Researcher: The target is the molybdate transport system regulatory protein from Hydrogenoanaerobacterium.

Target sequence: MVVIANLSYSLRIRLKKGEPFFGPGVMQLLQHVADTGSLQTAAAQIKMSYSKAWKIIKEAEKGLGFPLMTRRVGGVGGGSSELTEQGKDFMQRYSCFEREVYKTADDLFNKHFGDVLR

Starting minibinder: DYGFSPEFYAEQEGKNPEAFARFMRRLRRARRVARSEEDLERLIDEALAELFAETSPNEGDVSDWV

Predicted structure:
């Protein structure tokens, strides 16, 4: 009998048009933007340069055909960003899709590996 | 004011002062010529793309992060 301690799995679900353009990385970055109101702060929180974070969002917007984020100008200290309503809606759709895929994948993982998890 | 933090300005100027000067001129022109907030956003994005091509050339492919 084979027993493998602490065995689990993960998925990286990326939406694509030929090339991937929207997945767990974009979701993580956009969550940080929503939480902080700042792309610069969001990028720093995940230890990423502003330019790379900006490119990730712009490539995602290019694939979607609509904006995910807009700048807010003015105020002391400058630098604010917010998610568009289309962006929040798409993030919710992706989240629901990902959750349902994981629910099915959990059942299959247990079906095929359950006897080695003890 | 274009929605960038003071830290952003300091960082980009430090990386390449000449590229930053060109970027700032593009920002000021964008504010003068933009026909709408949407048009301004597009012009700013174009200026950023040009700036990053000069200050962060090795960050072109982000597909693995997505």
């Amino acid at each position: 009998m084979v027993v493998i301690a602490n065995l689990s799995y993960s998925l990286r679900i990326r939406l694509k048009k030929g090339e991937p353009f929207f997945g767990p990385g974009v979701m993580q970055l956009l969550q940080h933007v929503a939480d902080t109101g700042s792309l610069q702060t969001a990028a720093a929180q995940i230890k990423m340069s502003y330019s790379k974070a900006w490119k990730i969002i712009k490539e995602a917007e290019k694939g979607l055909g609509f904006p995910l984020m807009t700048r807010r100008v003015g105020g002391v200290g400058g630098g604010s960003s917010e998610l568009t309503e289309q962006g929040k809606d798409f993030m919710q759709r992706y989240s629901c899709f990902e959750r349902e895929v994981y629910k099915t994948a959990d059942d299959l993982f247990n079906k095929h590996f359950g006897d080695v998890l003890r | 004011d274009y929605g960038f933090s003071p830290e952003f300005y300091a960082e980009q100027e430090g990386k390449n002062p000449e590229a930053f000067a060109r970027f700032m001129r593009r920002l000021r022109r964008a504010r003068r010529v933009a026909r709408s907030e949407e048009d301004l956003e597009r012009l700013i994005d174009e200026a950023l793309a040009e700036l990053f091509a000069e200050t962060s050339p090795n960050e072109g492919d982000v597909s693995d992060w997505v």

Modeller: All structures and effects on binding here are computed, so they are plausible estimates rather than measurements.

Researcher: Would the Phe52Ser variant hurt the binder's grip on the target?

Modeller: Yes, it is predicted to weaken binding greatly. Phe52, in the binder's third helix, rests against the target's Tyr50, Ser51 and Trp54. Serine only grazes Ser51, and the binder's Ser56 and Glu59 lose their hydrogen bonds to that residue. The ring probably both covers this aromatic patch and positions the following loop.

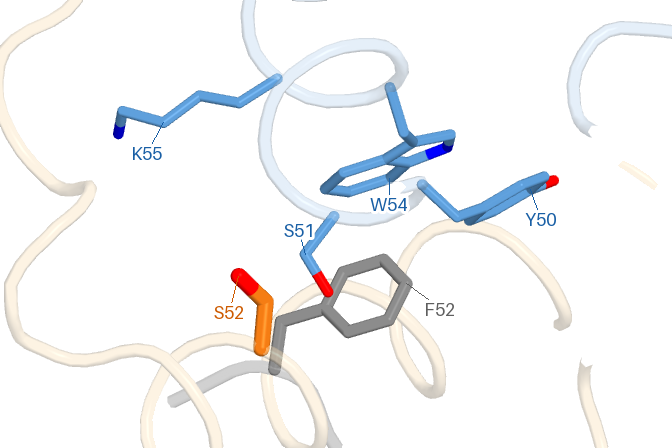
Phe52Ser, with the old side chain gray, the new one orange, and target Tyr50, Ser51, Trp54 and Lys55 blue. The close-ups each come from a single predicted structure, whose polar contacts are dashed; the text goes by what most predictions agree on, which may be fewer bonds.

Researcher: Verdict on Glu41Thr+Asp45Glu?

Modeller: Detrimental, by prediction. In the third helix, Thr41 gives up glutamate's salt bridge to the target's Arg71 and its hydrogen bond to that residue's backbone. Glu45 keeps the salt bridges to target Lys58 and Arg71 and adds a hydrogen bond to Trp54. That points toward position 41, though this step cannot separate the substitutions.

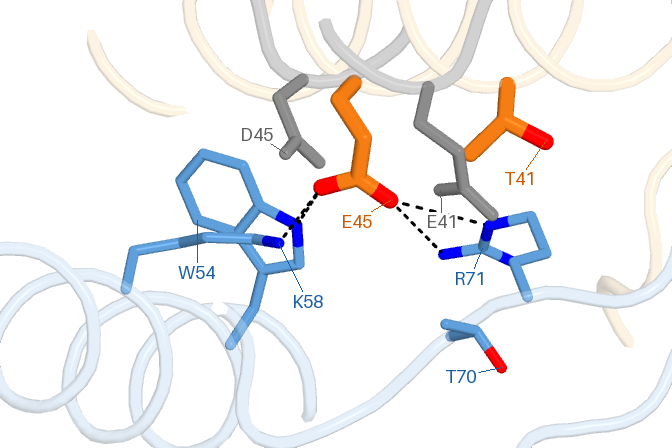
Glu41Thr+Asp45Glu beside target Trp54, Lys58, Thr70 and Arg71.

Researcher: Could Ser56Thr cost the binder some of its grip?

Modeller: No, the modelled grip stays about as before. This loop residue trades a hydrogen bond to the target's Ser51 for one to Lys55, while keeping its backbone bond to Lys55. Either small hydroxyl side chain seems to serve, and the parent sequence keeps serine.

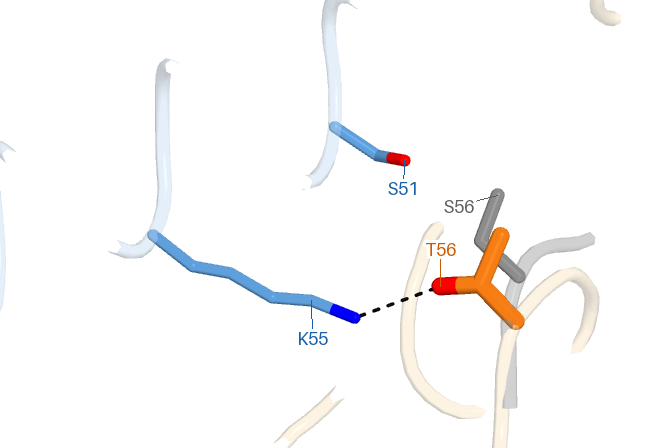
Ser56Thr near target Ser51 and Lys55.

Researcher: Would Asp45Pro weaken the binder's hold?

Modeller: Yes, the predicted loss is large. Proline cannot form aspartate's salt bridges to the target's Lys58 and Arg71, and hardly reaches Trp54. The binder's Glu41 also loses its hydrogen bond to Arg71's backbone. Besides removing a charge, proline may distort the helix, since it has no backbone NH to donate.

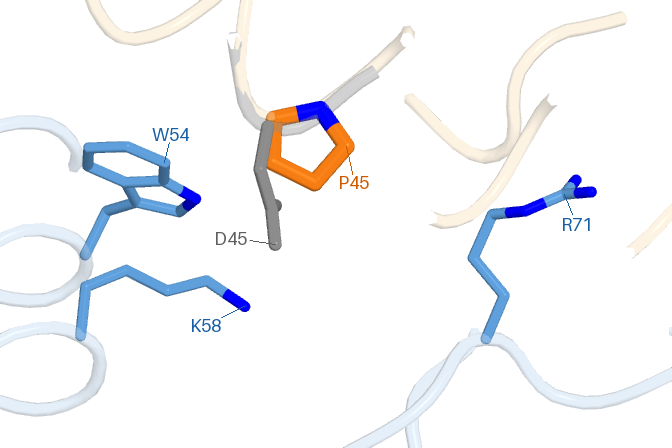
Asp45Pro with target Trp54, Lys58 and Arg71.

Researcher: What is the verdict on Gly3Pro+Val62Asn?

Modeller: Beneficial in the predictions, and both join the parent sequence. Where glycine only brushed the target, Pro3 sits against its Gly78, and the binder's Asp1 gains hydrogen bonds to target Ser38 and the Leu39 backbone. In the tail, Asn62 keeps contact with target Ile56 and swaps target Glu59 for Lys52. The gain comes despite binder Glu41 losing its salt bridge. Proline may steady the N-terminal loop, but neither substitution is tested alone.

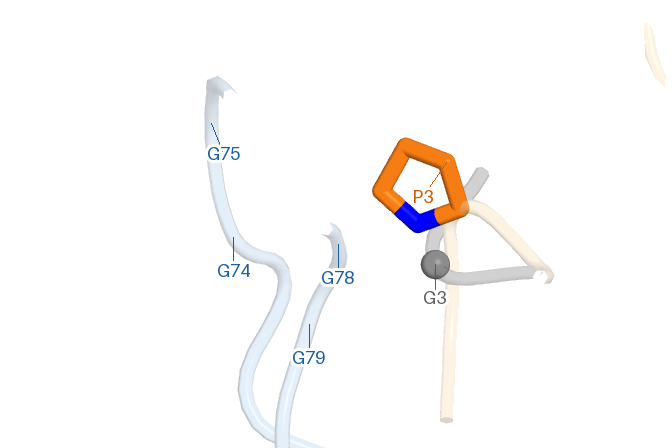
Gly3Pro, with the old binder laid onto the new pose, near target Gly74, Gly75, Gly78 and Gly79.

Researcher: Could Ser5His+Val66Tyr loosen the grip?

Modeller: Yes, it is expected to loosen. His5 touches the target's Gln40 but lacks serine's side-chain hydrogen bond to it. At the binder's C-terminus, Tyr66 still meets target Pro20, Phe21 and Val26, yet loses valine's backbone hydrogen bonds with Gly23, Gly25 and Val26. The larger ring may push the chain end out of place.

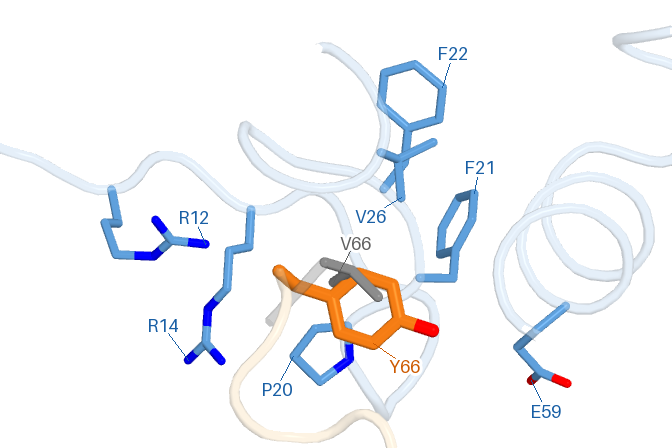
Val66Tyr among target Arg12, Pro20, Phe21, Phe22 and Val26.

Researcher: Would Phe52His hurt binding?

Modeller: Yes, predicted binding falls sharply. Phenylalanine lies against the target's Tyr50, Ser51, Trp54 and Lys55, whereas the histidine variant cannot be placed reliably, so its contacts are unknown. A smaller, more polar ring is presumably a poor match for this patch.

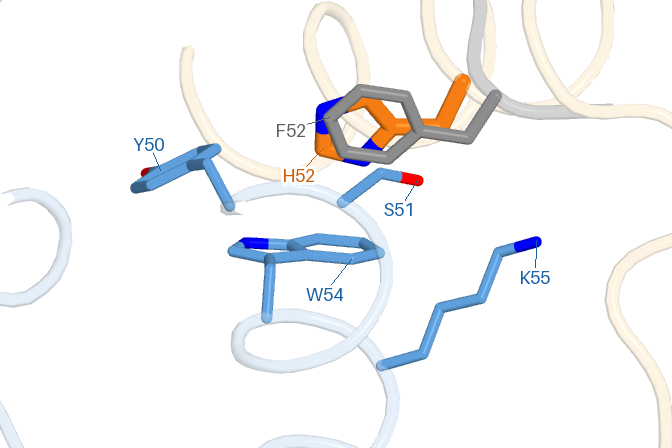
Phe52His beside target Tyr50, Ser51, Trp54 and Lys55.

Researcher: Verdict on Ser5Asn+Trp65Phe?

Modeller: Detrimental, as modelled. Asn5 keeps a side-chain hydrogen bond to the target's Gln40 but loses the backbone one. Like tryptophan, Phe65 contacts target Gly25, Ile46, Met48 and Ile56, and it adds a backbone bond to Gly25. However, the binder's Glu59, Asn62 and Ser63 all lose some packing. A smaller ring might seat the tail differently, although Asn5 could also contribute.

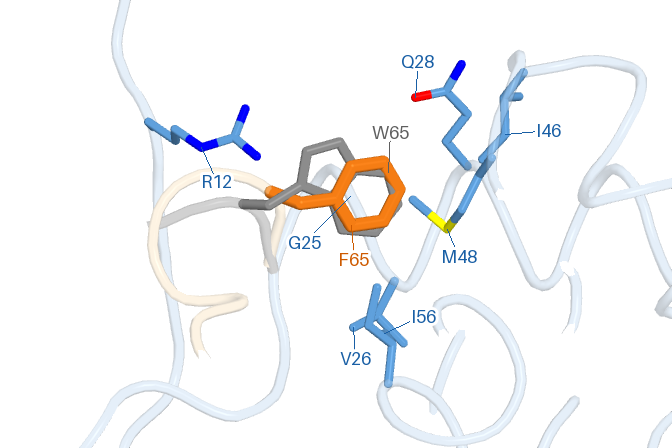
Trp65Phe among target Gly25, Ile46, Met48 and Ile56.

Researcher: Could Pro3Thr+Val66Leu cost some grip?

Modeller: Yes, the computed grip loosens. Thr3 replaces proline's contact with the target's Gly78 by a backbone bond to Gly79, and binder Asp1 lets go of target Ser38 and Leu39. Leu66 keeps the backbone bond to target Gly25 but not those to Gly23 and Val26. Both ends of the binder lose contacts, so either could be responsible.

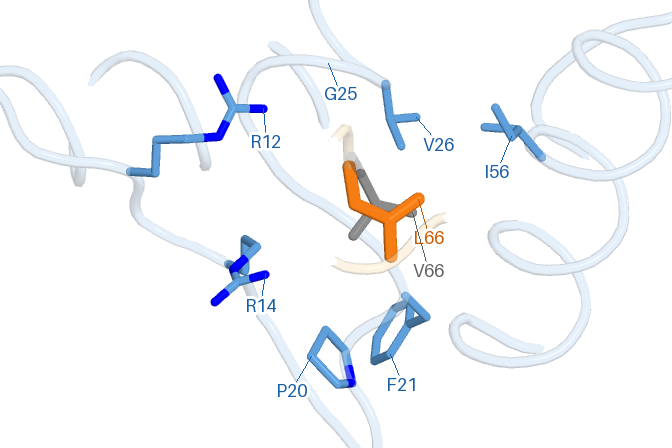
Val66Leu near target Pro20, Phe21, Gly25 and Val26.

Researcher: Would Tyr2Phe+Val66Thr weaken the interaction?

Modeller: Yes, severely, according to the prediction. Phe2 loses tyrosine's contact with the target's Val73 and its backbone bonds with Gly74 and Gly79, and binder Asp1 again leaves target Ser38 and Leu39. Thr66 hydrogen-bonds to target Arg14 but drops Pro20 and Val26. Threonine has valine's shape, so its polarity may be unwelcome, though the substitutions' shares are unknown.

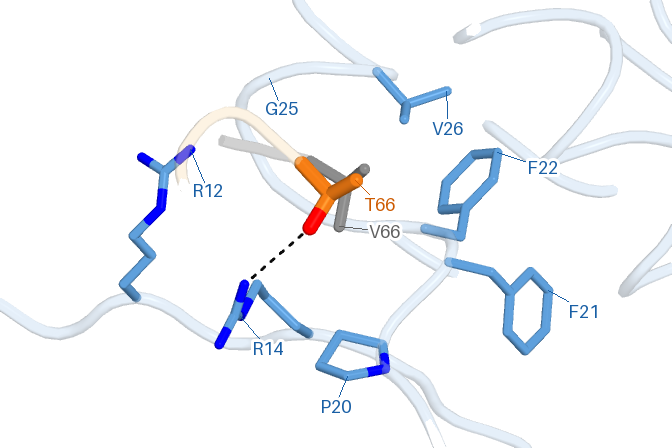
Val66Thr with target Arg14, Pro20, Phe21 and Val26.

Researcher: And the verdict on Phe52Tyr+Ser63Asp?

Modeller: Strongly detrimental in the predictions. In the parent sequence, Phe52 covers the target's aromatic patch, while Ser63 touches target Pro20 and bonds through its backbone to Arg14. The variant has no dependable bound arrangement, so contacts cannot explain the result. Burying tyrosine's hydroxyl could be costly, but Asp63 cannot be ruled out.

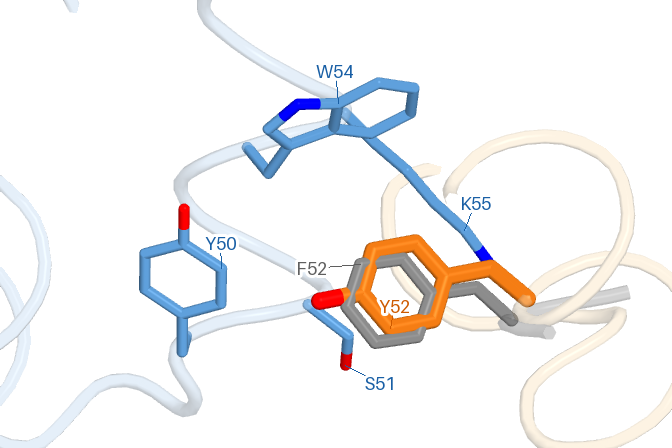
Phe52Tyr beside target Tyr50, Ser51, Trp54 and Lys55.

Researcher: Could Glu41Ser+Phe52Met reduce the binder's hold?

Modeller: Yes, the modelled hold is far weaker. Ser41 still bonds to the backbone of the target's Arg71 but leaves Thr70. Met52 reaches target Ser51 and Trp54 while missing Tyr50 and Lys55, and binder Asp45 loses its links to target Trp54 and Lys58. A flexible chain may be a poor replacement for a flat ring, which would fit the other results at position 52.

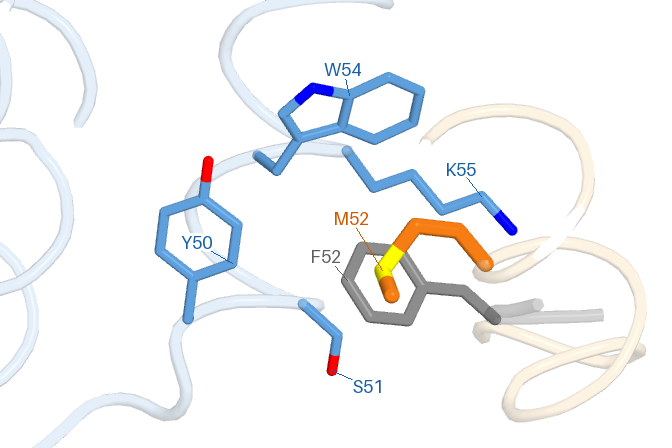
Phe52Met with target Tyr50, Ser51, Trp54 and Lys55.

Researcher: Would Asp64Glu hurt the grip?

Modeller: No, predicted binding holds roughly steady, and Asp64 stays. This tail residue keeps its backbone hydrogen bond to the target's Arg12 but loses the salt bridge to Arg14, suggesting that the bridge adds little.

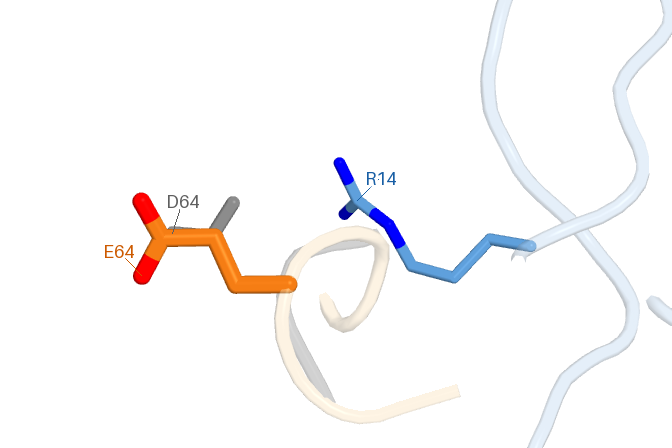
Asp64Glu beside target Arg14.

Researcher: Verdict on Glu41Asp?

Modeller: Beneficial by prediction, so it joins Pro3 and Asn62 in the parent sequence. Glutamate touches the target's Thr70 and bonds to Arg71's backbone. Aspartate keeps that bond, nestles against Arg71, and adds a salt bridge and a hydrogen bond from its own backbone. Binder Glu37 also gains a bond to the backbone of target Val73. With the charge unchanged, the shorter side chain probably lets this end of the helix fit more snugly.

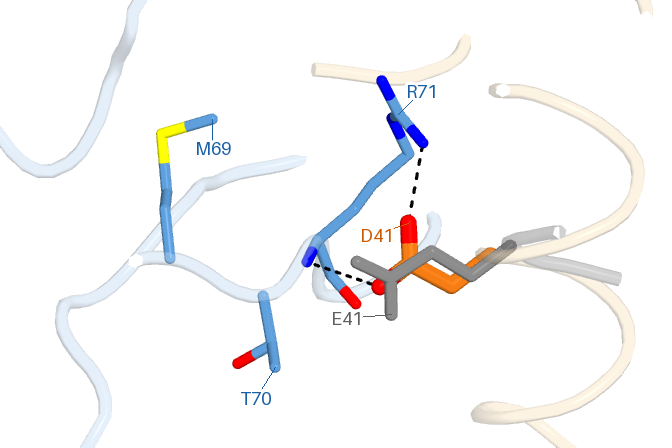
Glu41Asp near target Met69, Thr70 and Arg71.

Researcher: Could Asp64Tyr cost the binder some grip?

Modeller: No, the expected grip is much the same, and the parent sequence stands. Tyrosine gives up the salt bridge to the target's Arg14, leans on Arg12 and retains the backbone bond to it. As with glutamate, the backbone seems to matter more here than the side chain.

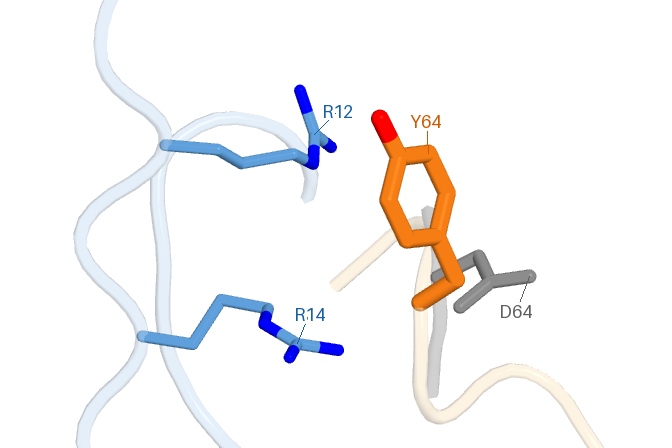
Asp64Tyr with target Arg12 and Arg14.

Researcher: Would Asp41Glu+Trp65Phe hurt binding?

Modeller: Yes, it is predicted to weaken it. Glu41 keeps a salt bridge to the target's Arg71 but loses the bond from its own backbone, and the binder's Glu37 and Tyr2 lose hydrogen bonds to the target loop spanning Val73 to Gly79. Phe65 retains tryptophan's packing partners. Undoing the Glu41Asp gain could explain the decline by itself, so phenylalanine's effect remains uncertain.

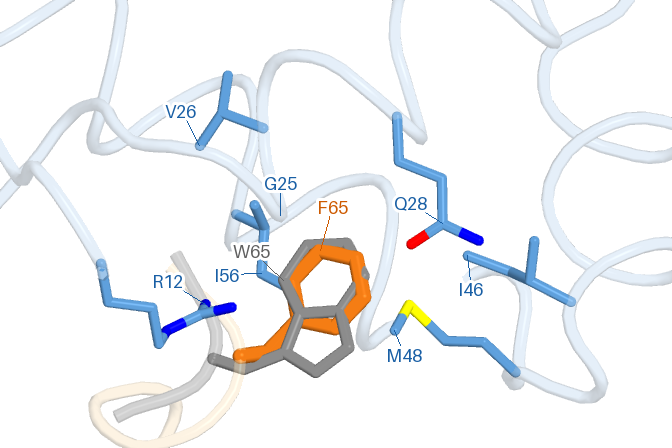
Trp65Phe near target Arg12, Gly25, Ile46, Met48 and Ile56.

Researcher: Your verdict on Asp1Glu?

Modeller: About neutral, as computed, so Asp1 stays. Glutamate preserves the hydrogen bonds around the target's Ser38, Leu39, Gln40 and Ser81, and adds packing against Gln40, Gly79 and Ser80. Either acid seems to satisfy this polar site, and the extra contacts bring no evident benefit.

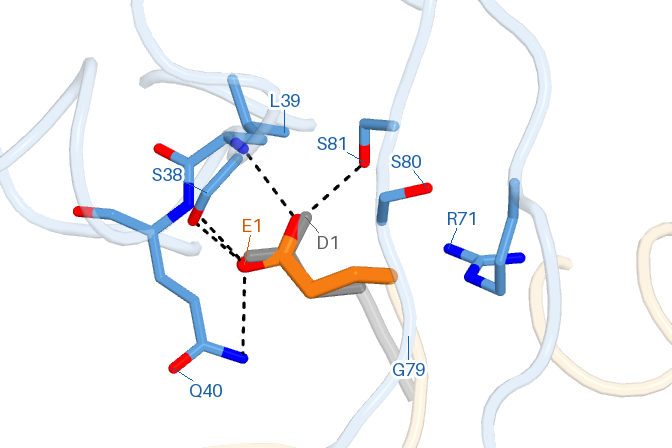
Asp1Glu among target Ser38, Leu39, Gln40, Gly79, Ser80 and Ser81.

Researcher: Could Glu37Met+Asp45Glu loosen the hold?

Modeller: Yes, the predicted hold loosens greatly. Met37 touches the target's Val73 but no longer hydrogen-bonds to its backbone. Glu45 keeps aspartate's partners, yet binder Asp41 loses its backbone-mediated bonds with target Arg71. The longer acid or the lost bond at position 37 may shift the helix. Both steps containing Asp45Glu fare poorly, but neither isolates it.

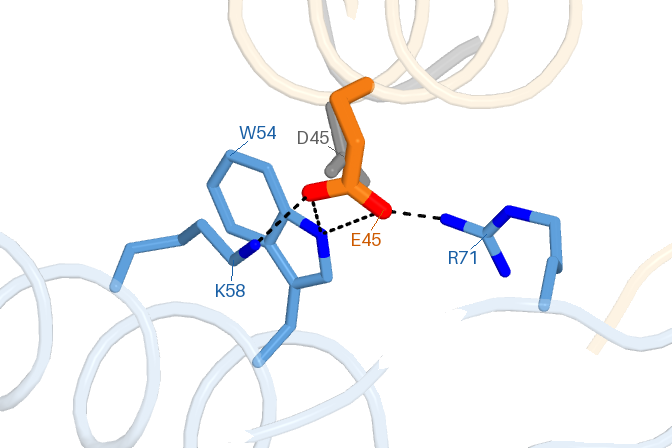
Asp45Glu beside target Trp54, Lys58 and Arg71.

Researcher: Would Asp1Ser+Trp65Arg hurt the binder's grip?

Modeller: Yes, modelled binding becomes much weaker. Ser1 makes no lasting contact in place of aspartate's hydrogen-bond network, and the binder's Tyr2 and Pro3 lose contacts with the target's glycine-rich loop. Arg65 still touches target Met48 but gives up packing with Gly25, Ile46 and Ile56, and brings a positive charge close to Lys52. Both substitutions plausibly do harm.

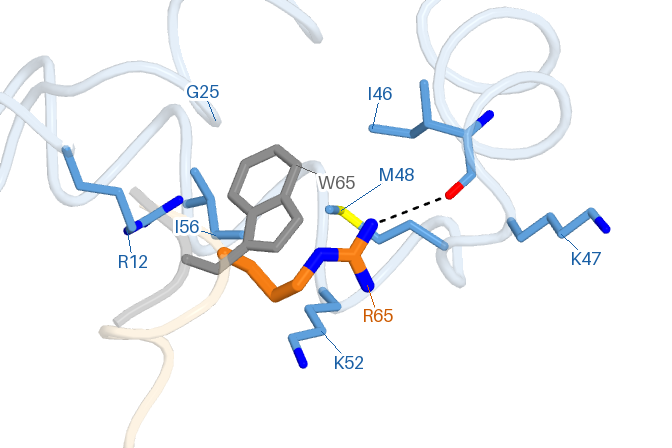
Trp65Arg among target Gly25, Ile46, Met48, Lys52 and Ile56.

Researcher: Which design comes out best overall?

Modeller: The one carrying Gly3Pro+Glu41Asp+Val62Asn. It is predicted to bind far better than the starting design, and its interface is modelled with confidence.

Its sequence: DYPFSPEFYAEQEGKNPEAFARFMRRLRRARRVARSEEDLDRLIDEALAELFAETSPNEGDNSDWV

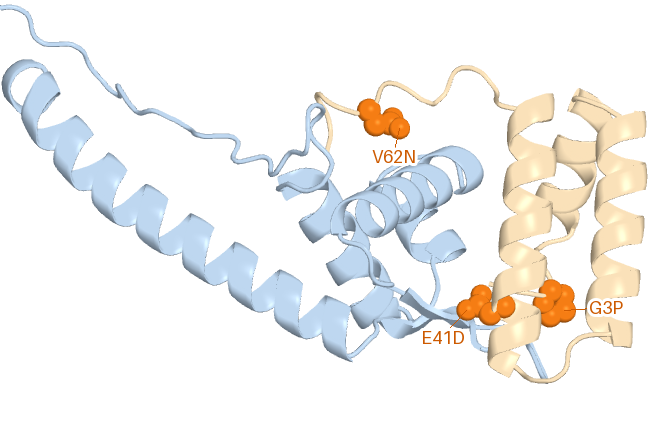
The final complex, with the target pale blue, the binder pale orange, and the side chains from Gly3Pro+Glu41Asp+Val62Asn as orange spheres.

Researcher: What does this target want from a binder?

Modeller: In the third helix, the predictions favor phenylalanine at position 52, against the target's Tyr50 and Trp54. Serine and histidine each do badly there, as do pairs containing tyrosine or methionine. They also favor short acids at binder positions 41 and 45, facing target Arg71 and Lys58, with the preference for length isolated only at 41. Proline at 45 is one to avoid, and Glu37 appears worth keeping.

At the binder's N-terminus, they favor an acid at position 1, followed by tyrosine and proline along the target's glycine-rich loop. In the tail, they favor Trp65 against target Ile46, Met48 and Ile56, and a compact, nonpolar Val66 whose backbone can reach target Gly23, Gly25 and Val26. Variants with arginine at 65, or a larger or polar residue at 66, fare poorly. Most of the evidence at the ends, including that for Asn62, comes from paired substitutions and is less certain. Binder positions 56 and 64 look more forgiving, with 56 accepting serine or threonine and 64 accepting either acid or tyrosine.